# Mutations in an antibody Fv designed against a bacterial LCCL domain-containing protein

The target was a bacterial LCCL domain-containing protein, possibly represented here by a single domain. The binding site consisted mostly of loops bearing aromatic and acidic side chains. All structures and binding effects described here were predicted, and none was measured.

Target sequence: MPPWELTAVPYRDRVGETVEIECPPDGEPTTIWGTGTYTDDSSICTAAVHAGLITLEDGGDVSIEVTEGEESYEGSEANGITSTDYGAWDGSFVFTDEP

Starting Fv sequence: VH: QVQLVQSGAEVKKPGSSVKVSCKASGGDFDDHHIGWVRQAPGQGLEWVGSVFFSSGTANYARKFQGRVTITADKSSNIAYMELTSLRFEDTAVYYCARDPDLEGGPGGRRSSAILGVWGQGTTVTVSS VL: QSALTQPPSASGSPGQSVTISCTGTYNNIGYMDYVSWYQQHAGKVPKLMIFEASNRASGVPDRFSGSKSGNTASLTVSGLQAEDEADYYCSSLDTKDKVGVFGGGTKLTVL

Backbone model:
């Protein structure tokens, strides 16, 4: 799996766990849903750019916490990345890093 | 046991719009996704889009992006699908469907990909 | 074309088993268990038979079973009966758009 396609879906049953992700430099962004809280099938590395933690060019290491699914996810445009709205989904993640 | 009742058949001219309603009876749409699927004569099923009823957040199949609007009216328990700029190939039966209550399934989840309860269908004919 | 590939037809004699395949990609079948199967008799509304690849919907006989391996989901109908003659559609979630997609359908004939 290309690193910028990685999601949190494999960890869906481990709510509360922290997962460390290495995002290589020169990333290719893929689809994300949400702001602050993201659907667990969102690209972790792309969401990290959206959250302002890393850039596509530099990459970096990020840490997520696996959280329960939400009833809605609000998209936004931030840091050159567009995140999309969604309704209810089965799992989520948030970043544990501070910008 | 919830039943979905759709609005009646429509005959429309090319370039016009149609709005189909889908009402829950014997239950509600709260905390459920409502999907919209169409079937042209002699053809298979085709996904149009969906809405999560409580938030009103909708998602659309790429083919329909820009021509379809799917909405939820929480006060009346009605979901709507509006398709604009109608073409002859939009002639189809349009179904609404709600995700099921997943008894015995893991977590009691509700999913936009599962269509458990179906409306009776609304025939839309586009003819000049 | 359909995002999910099904054979256009399948057949079997009463009492036999038939398996209908549904092939997609990693992103719409292999990655998650969002595969559903629907039965549609001529002139009728579709009916959910299988969800989450292998779970039977309420009221569906246990002779209907679903499975998934890699990017291919399968619906098996054992002990074929005349009333099983219908169109069968697989469905899944497209992870790029998070909307449903359908296979092209399979007409099952009971000989």
């Amino acid at each position: 799996m290309p690193p910028w396609e990685l999601t949190a879906v494999p960890y869906r049953d481990r709510v509360g766990e922290t997962v460390e992700i290495e995002c290589p430099p020169d990333g290719e962004p893929t689809t994300i849903w949400g702001t602050g809280t993201y659907t667990d099938d969102s690209s972790i590395c792309t969401a990290a750019v959206h959250a302002g933690l890393i850039t596509l060019e530099d990459g970096g290491d990020v840490s997520i916490e696996v959280t329960e699914g939400e009833e809605s996810y609000e998209g936004s445009e931030a840091n050159g990345i567009t995140s999309t709205d969604y309704g209810a989904w089965d799992g989520s993640f948030v970043f544990t890093d501070e910008p | 046991q919830v039943q979905l009742v759709q609005s009646g058949a429509e005959v429309k001219k090319p370039g016009s719009s149609v709005k189909v309603s889908c009402k829950a009876s014997g239950g509600d749409f709260d905390d459920h996704h409502i999907g919209w699927v169409r079937q042209a004569p002699g053809q298979g099923l085709e996904w149009v889009g969906s809405v999560f009823f409580s938030s009103g957040t909708a998602n659309y199949a790429r083919k329909f992006q820009g021509r379809v609007t799917i909405t939820a009216d929480k006060s009346s328990n009605i979901a709507y699908m509006e398709l604009t700029s109608l073409r002859f190939e939009d002639t189809a039966v349009y179904y609404c469907a709600r995700d099921p209550d997943l008894e015995g399934g893991p977590g009691g989840r509700r999913s936009s990909a599962i269509l458990g309860v179906w409306g009776q269908g609304t025939t839309v004919t586009v003819s000049s | 074309q359909s995002a999910l590939t099904q054979p256009p037809s399948a057949s079997g004699s009463p009492g036999q088993s038939v398996t209908i395949s549904c092939t997609g990609t990693y992103n719409n079948i292999g990655y998650m268990d969002y595969v559903s199967w629907y039965q549609q008799h001529a002139g009728k509304v579709p009916k959910l038979m299988i969800f989450e690849a292998s779970n039977r919907a309420s009221g569906v006989p246990d002779r209907f079973s679903g499975s998934k391996s890699g990017n291919t989901a399968s619906l098996t109908v054992s002990g074929l009966q005349a009333e099983d003659e219908a169109d069968y559609y697989c469905s899944s979630l497209d992870t790029k758009d998070k909307v449903g997609v359908f296979g092209g359908g399979t007409k099952l004939t009971v000989l």

Numbering is sequential along each chain. Binder residues are marked heavy-chain or light-chain, and contact partners without a chain label belong to the target. Initially, the heavy chain lay along target residues D85 to A88, while the light chain met the N-terminal region, W33, D41 and W89. Each round was compared with the best design so far.

## Round 1: heavy-chain R109N and light-chain Y26D

Heavy-chain R109, in CDR-H3, grazed D90, and light-chain Y26, in CDR-L1, rested against M1. The variant ranked worse and was set aside. It could not be placed reliably on the target. Removing a positive charge and adding a negative one may have suited this acidic surface poorly.

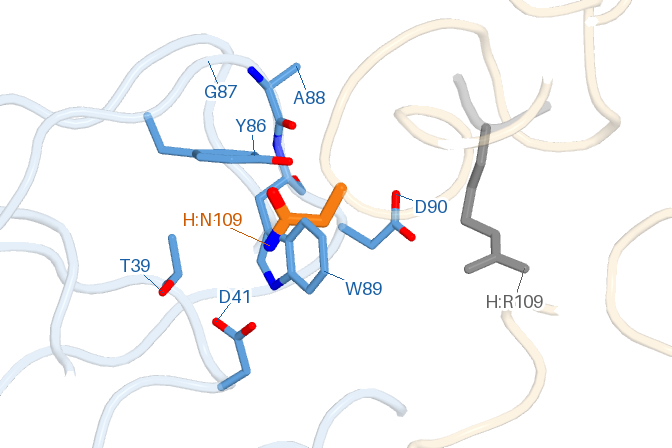
Heavy-chain R109N laid onto the earlier pose near target Y86, W89 and D90, with the old side chain gray, the new one orange and target residues blue. Dashes in these pictures mark polar contacts in a single prediction; only those that persist from model to model count as bonds in the text.

## Round 2: heavy-chain T57V and light-chain K96S

Heavy-chain T57, in CDR-H2, lay against D85, Y86 and G87, while light-chain K96, in CDR-L3, brushed T31 and W33. The ranking was essentially unchanged, and neither mutation was kept. Valine retained the D85 and Y86 contacts, and serine stayed peripheral. Valine shares threonine's branched shape, suggesting that the hydroxyl was dispensable.

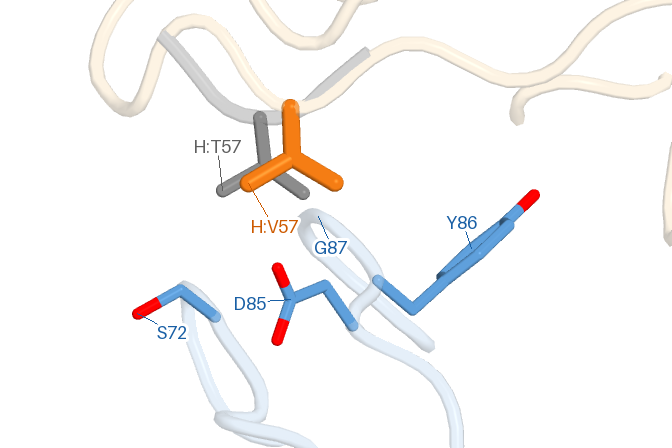
Heavy-chain T57V with target D85, Y86 and G87.

## Round 3: light-chain T95S

Light-chain T95, in CDR-L3, made only slight contact with W33. The mutation was computed to be neutral and was not retained. Serine was equally marginal, so the missing methyl group probably contributed little. Light-chain Y31 exchanged its T7 and V9 contacts for packing and a hydrogen bond with D41.

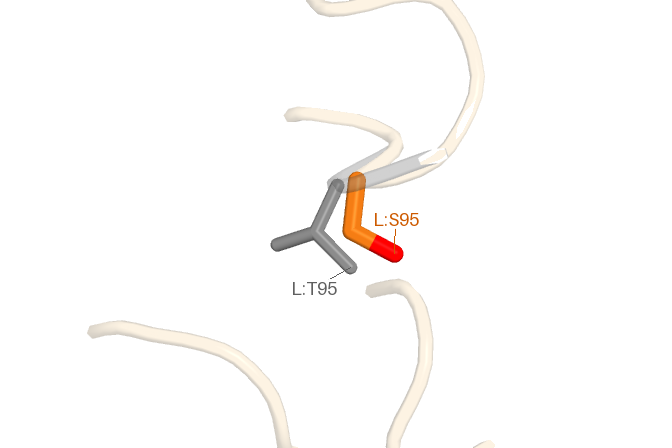
Light-chain T95S, with no target residue close enough to be drawn.

## Round 4: heavy-chain D31N and light-chain Y34G

Heavy-chain D31, in CDR-H1, sat near the like-charged E71. Light-chain Y34, in CDR-L1, hydrogen-bonded to R12 and D90 and leaned on W89. The pair was computed to be unfavorable and was dropped. Its binding geometry was uncertain, but losing the tyrosine side chain plausibly outweighed any relief of charge repulsion.

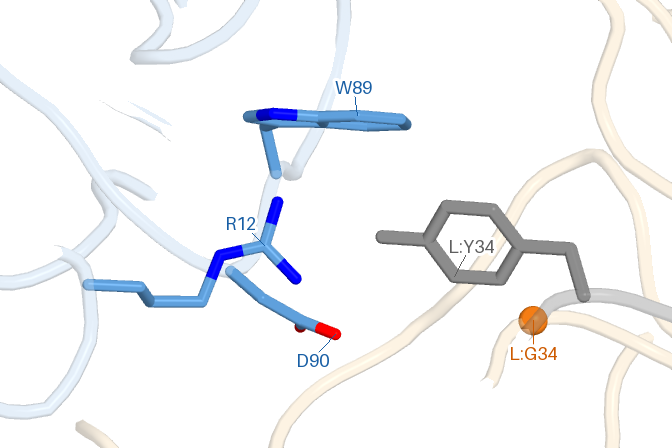
Light-chain Y34G with target R12, W89 and D90.

## Round 5: heavy-chain H33F and light-chain M32K

Heavy-chain H33, in CDR-H1, contacted A88 and hydrogen-bonded to its backbone. Light-chain M32, in CDR-L1, nestled among V9, D41 and W89. This combination ranked far worse and was discarded. No dependable complex emerged. Phenylalanine cannot make that hydrogen bond, and lysine would bring charge into partly nonpolar surroundings, so either could have been responsible.

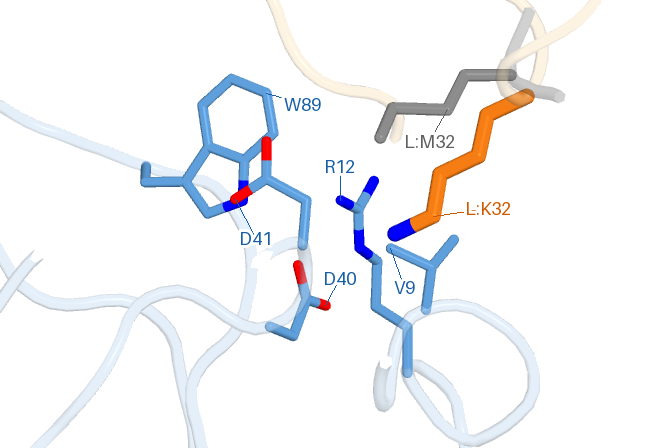
Light-chain M32K laid onto the earlier pose near target V9, D41 and W89.

## Round 6: heavy-chain F52R and T57Y

In CDR-H2, heavy-chain F52 covered E71, G87 and A88, while heavy-chain T57 met D85 through G87. Replacing both was computed to be strongly unfavorable, and neither change was kept. The pose was unresolved. This closely fitting loop may not have accommodated a flexible charged residue and a bulky ring.

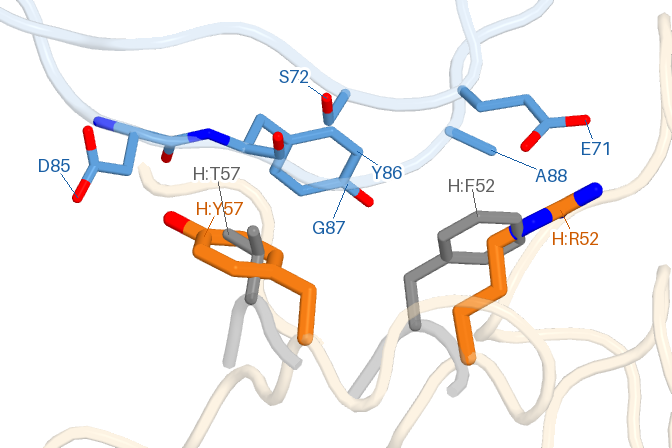
Heavy-chain F52R and T57Y with target E71 and D85 through A88.

## Round 7: heavy-chain S55Q and light-chain M32W

Heavy-chain S55, in CDR-H2, skimmed E71, S72 and G87, and light-chain M32 contacted V9, D41 and W89. The variant ranked worse and went no further. Its placement was unreliable. Both replacements were larger, so crowding was possible, particularly from a rigid indole replacing flexible methionine.

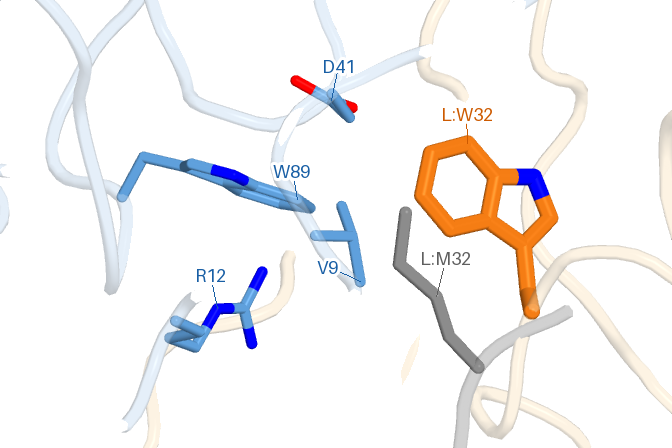
Light-chain M32W with target V9, D41 and W89.

## Round 8: heavy-chain S55N

Heavy-chain S55 had only glancing contacts with E71, S72 and G87. Asparagine ranked about the same and was not adopted. It lightly touched S72, Y86 and G87, consistent with room for a small polar residue at the rim. Elsewhere, losses included the hydrogen bond from the light-chain K98 backbone to Y86.

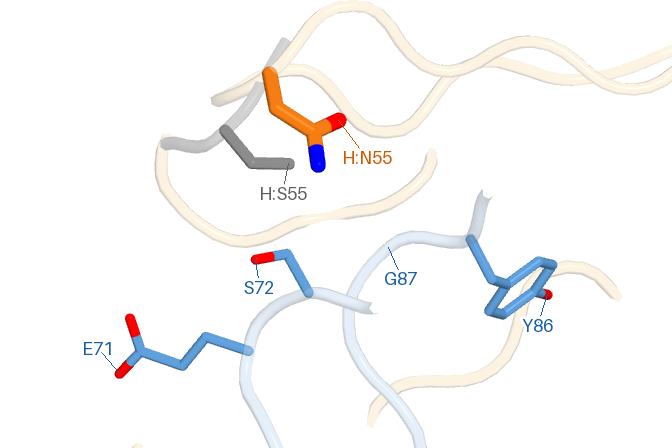
Heavy-chain S55N with target S72, Y86 and G87.

## Round 9: light-chain L93K and T95Y

In CDR-L3, light-chain L93 pressed against W89, while light-chain T95 grazed W33. The double mutant ranked far worse and was rejected. The model gave no trustworthy pose. A charge beside the W89 ring was one plausible cause, and the added bulk of tyrosine was another.

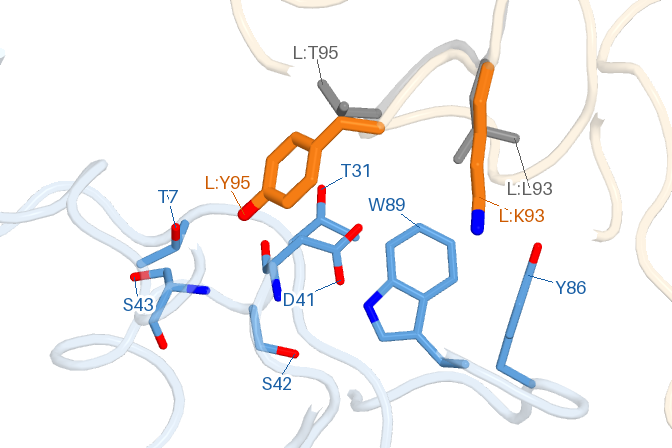
Light-chain L93K and T95Y laid onto the earlier pose near target T31, D41 and W89.

## Round 10: light-chain Y31S and K98I

Light-chain Y31, in CDR-L1, contacted T7 and V9 and hydrogen-bonded to T7. Light-chain K98, in CDR-L3, lay among W33, T39, Y86 and W89, formed a salt bridge with D41 and hydrogen-bonded to Y86 through its backbone. The mutations were computed to be strongly unfavorable and were dropped. The resulting pose was uncertain. Isoleucine lacks lysine's reach and charge, a likely explanation, although the tyrosine was lost too.

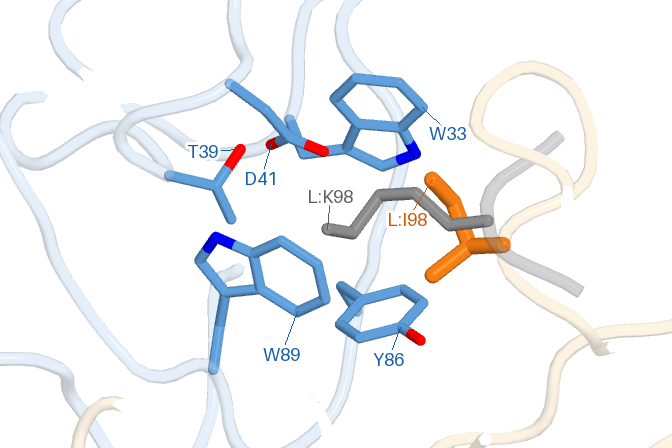
Light-chain K98I laid onto the earlier pose near target W33, T39, D41, Y86 and W89.

## Round 11: light-chain Y31T and D97E

Light-chain Y31 engaged T7 and V9, whereas light-chain D97, in CDR-L3, only brushed W33. The ranking hardly moved, and the starting design stayed. Threonine just reached M1 and V9, and glutamate made no persistent contact. The tyrosine therefore seemed replaceable, pointing further toward light-chain K98I as the main problem in round 10.

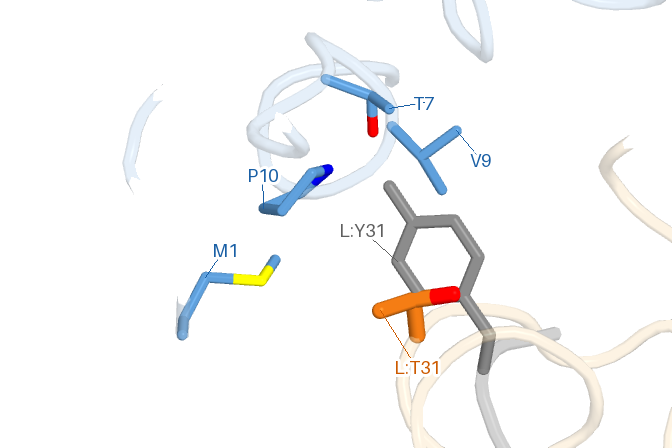
Light-chain Y31T with target M1, T7 and V9.

## Round 12: heavy-chain R109W

Heavy-chain R109 made marginal contact with D90. Tryptophan ranked worse and was not kept. The complex could not be modelled with confidence. So slight a contact did not explain the result, but arginine may have provided longer-range attraction to the acidic site or supported the CDR-H3 conformation.

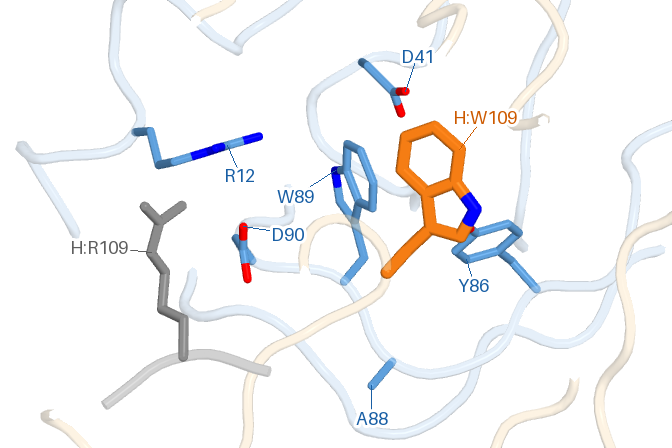
Heavy-chain R109W laid onto the earlier pose near target A88, W89 and D90.

## Round 13: heavy-chain F52M and light-chain Y34H

Heavy-chain F52 rested on E71, G87 and A88, and light-chain Y34 engaged R12, W89 and D90. Together the mutations were computed to be strongly unfavorable and were discarded. No reliable arrangement was found. Methionine lacks a flat ring and histidine is shorter than tyrosine, so either contact patch could have suffered.

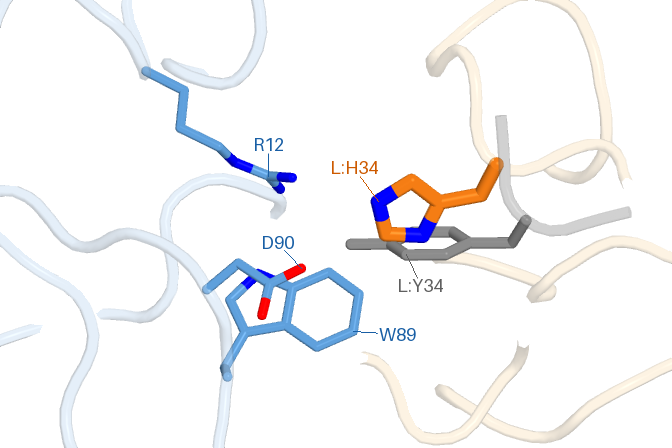
Light-chain Y34H with target R12, W89 and D90.

## Round 14: heavy-chain R109Y and light-chain Y31N

Heavy-chain R109 lay at the edge of D90, and light-chain Y31 contacted T7 and V9. The variant ranked worse, leaving the starting design in place. Its pose was doubtful. As in rounds 1 and 12, the arginine had become neutral, suggesting that its charge mattered, although the light-chain mutation may have contributed.

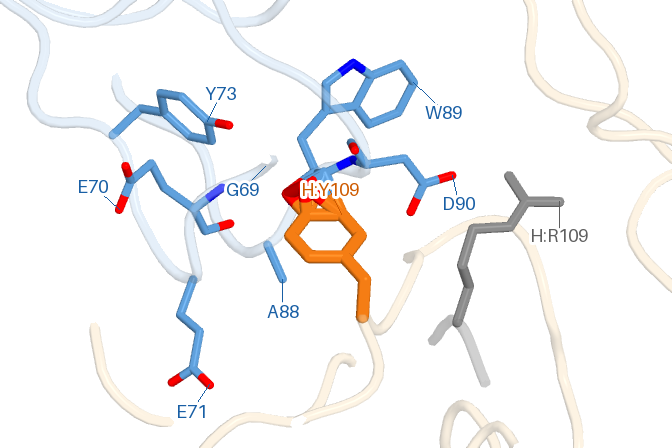
Heavy-chain R109Y with target E70, E71, A88 and D90.

## Round 15: heavy-chain H33Y

Heavy-chain H33 touched A88 and hydrogen-bonded to its backbone. The variant ranked far better and became the best design so far. Tyrosine preserved the hydrogen bond and extended the packing to G87, although heavy-chain T57 lost its G87 contact and light-chain Y34 its bond to D90. A larger ring with a polar tip probably suited the exposed backbone of these small residues. The phenylalanine in round 5 had lacked that tip but was never tested alone.

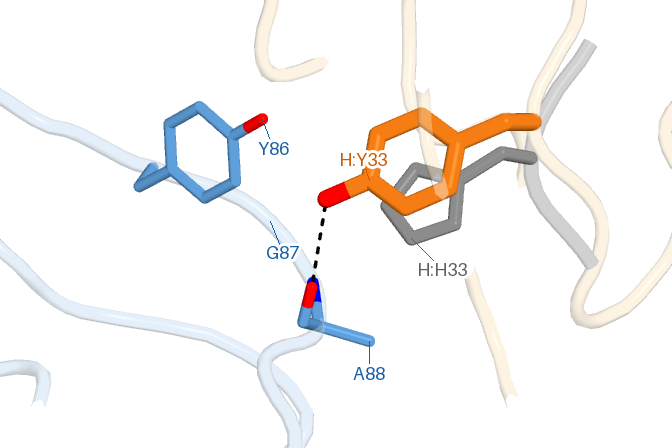
Heavy-chain H33Y with target Y86, G87 and A88.

## Round 16: heavy-chain T57N

Heavy-chain T57 now rested against D85 and Y86. Asparagine was computed to be strongly unfavorable, so threonine stayed. Only the Y86 contact survived, and the light-chain K98 backbone lost its hydrogen bond to Y86. Given the earlier tolerance of valine, this position appeared to need a compact, β-branched shape more than polarity.

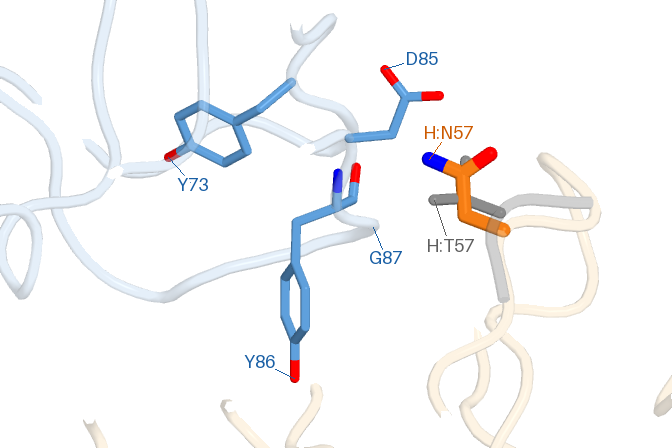
Heavy-chain T57N with target D85, Y86 and G87.

## Round 17: heavy-chain F52Y and R110V

Heavy-chain F52 now covered G87 and A88. Heavy-chain R110, in CDR-H3, contacted A88 and formed a salt bridge with E71. The pair ranked better, and both mutations were carried forward. Tyrosine kept the ring contacts, while valine gave up the salt bridge and only grazed A88 and D90. Heavy-chain T57 regained G87, and heavy-chain N59 gained a hydrogen bond to the D85 backbone. CDR-H2 may have settled more closely, but neither mutation could be credited alone.

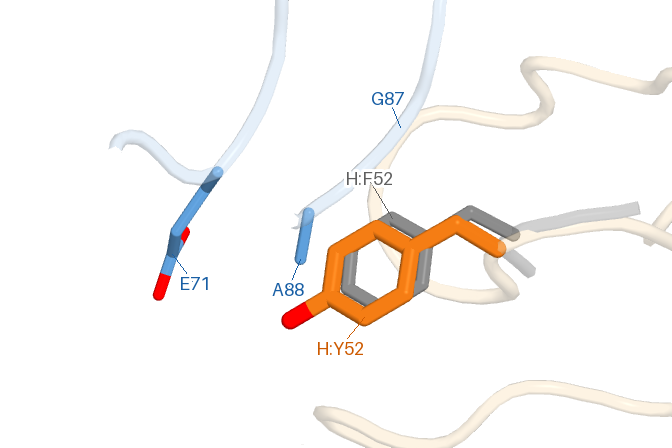
Heavy-chain F52Y with target E71, G87 and A88.

## Round 18: heavy-chain G105R and V110A

In CDR-H3, heavy-chain G105 had no lasting target contact, and heavy-chain V110 brushed A88 and D90. The combination was computed to be favorable and was retained. The new arginine formed a salt bridge with D90, while alanine just touched A88. Heavy-chain R109 left D90, contacted E70 and hydrogen-bonded to the G69 backbone, and heavy-chain Y52 gained a hydrogen bond to E71. Added charge and reduced bulk may together have improved the loop's fit to the acidic surface.

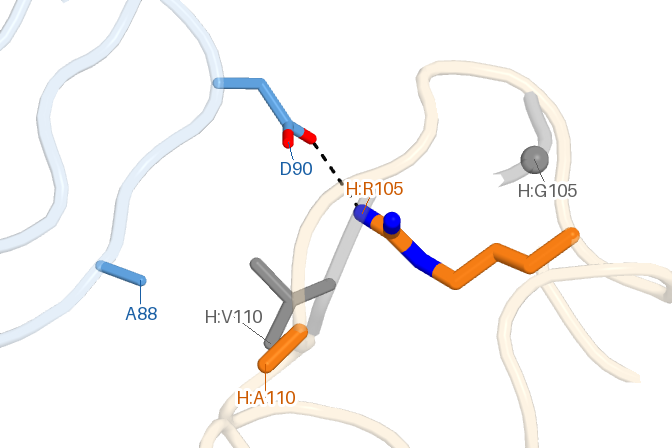
Heavy-chain G105R and V110A with target A88 and D90.

## Final design

The best design overall came from round 18 and carried heavy-chain H33Y, F52Y, G105R and R110A, with the light chain unchanged. It ranked far better than the start, and its interface was predicted with confidence.

Final Fv sequence: VH: QVQLVQSGAEVKKPGSSVKVSCKASGGDFDDHYIGWVRQAPGQGLEWVGSVYFSSGTANYARKFQGRVTITADKSSNIAYMELTSLRFEDTAVYYCARDPDLEGRPGGRASSAILGVWGQGTTVTVSS VL: QSALTQPPSASGSPGQSVTISCTGTYNNIGYMDYVSWYQQHAGKVPKLMIFEASNRASGVPDRFSGSKSGNTASLTVSGLQAEDEADYYCSSLDTKDKVGVFGGGTKLTVL

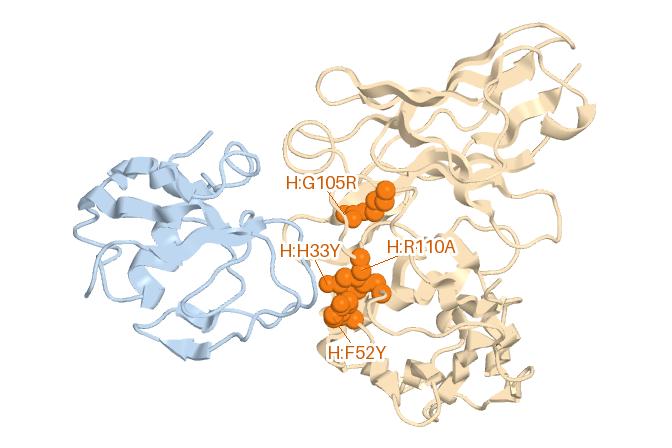
The final complex, with the target pale blue, the binder pale orange and side chains that differ from the start shown as orange spheres.

## What the predictions favored

The target loop from D85 to D90 anchored the modelled interface. The predictions favored polar-tipped aromatics over G87 and A88, most clearly heavy-chain Y33, alongside heavy-chain Y52. A small β-branched residue suited heavy-chain position 57, and heavy-chain N59 and S112 supplied hydrogen bonds to the D85 backbone and Y86, respectively.

Positive charge was favored opposite the acidic residues: heavy-chain R105 paired with D90, heavy-chain R109 with E71, and light-chain K98 with D41. Heavy-chain position 110 could be small. Near W89, the preferred designs kept hydrophobic light-chain L93 and M32 and aromatic light-chain Y34, although these and light-chain K98 were only mutated in pairs.

The clearest changes to avoid were asparagine at heavy-chain position 57 and replacement of heavy-chain R109. Paired mutations also argued against lysine at light-chain position 32 or 93 and against removing the ring at heavy-chain position 52. Modest changes at heavy-chain position 55 and light-chain positions 95 to 97 offered no predicted gain in binding.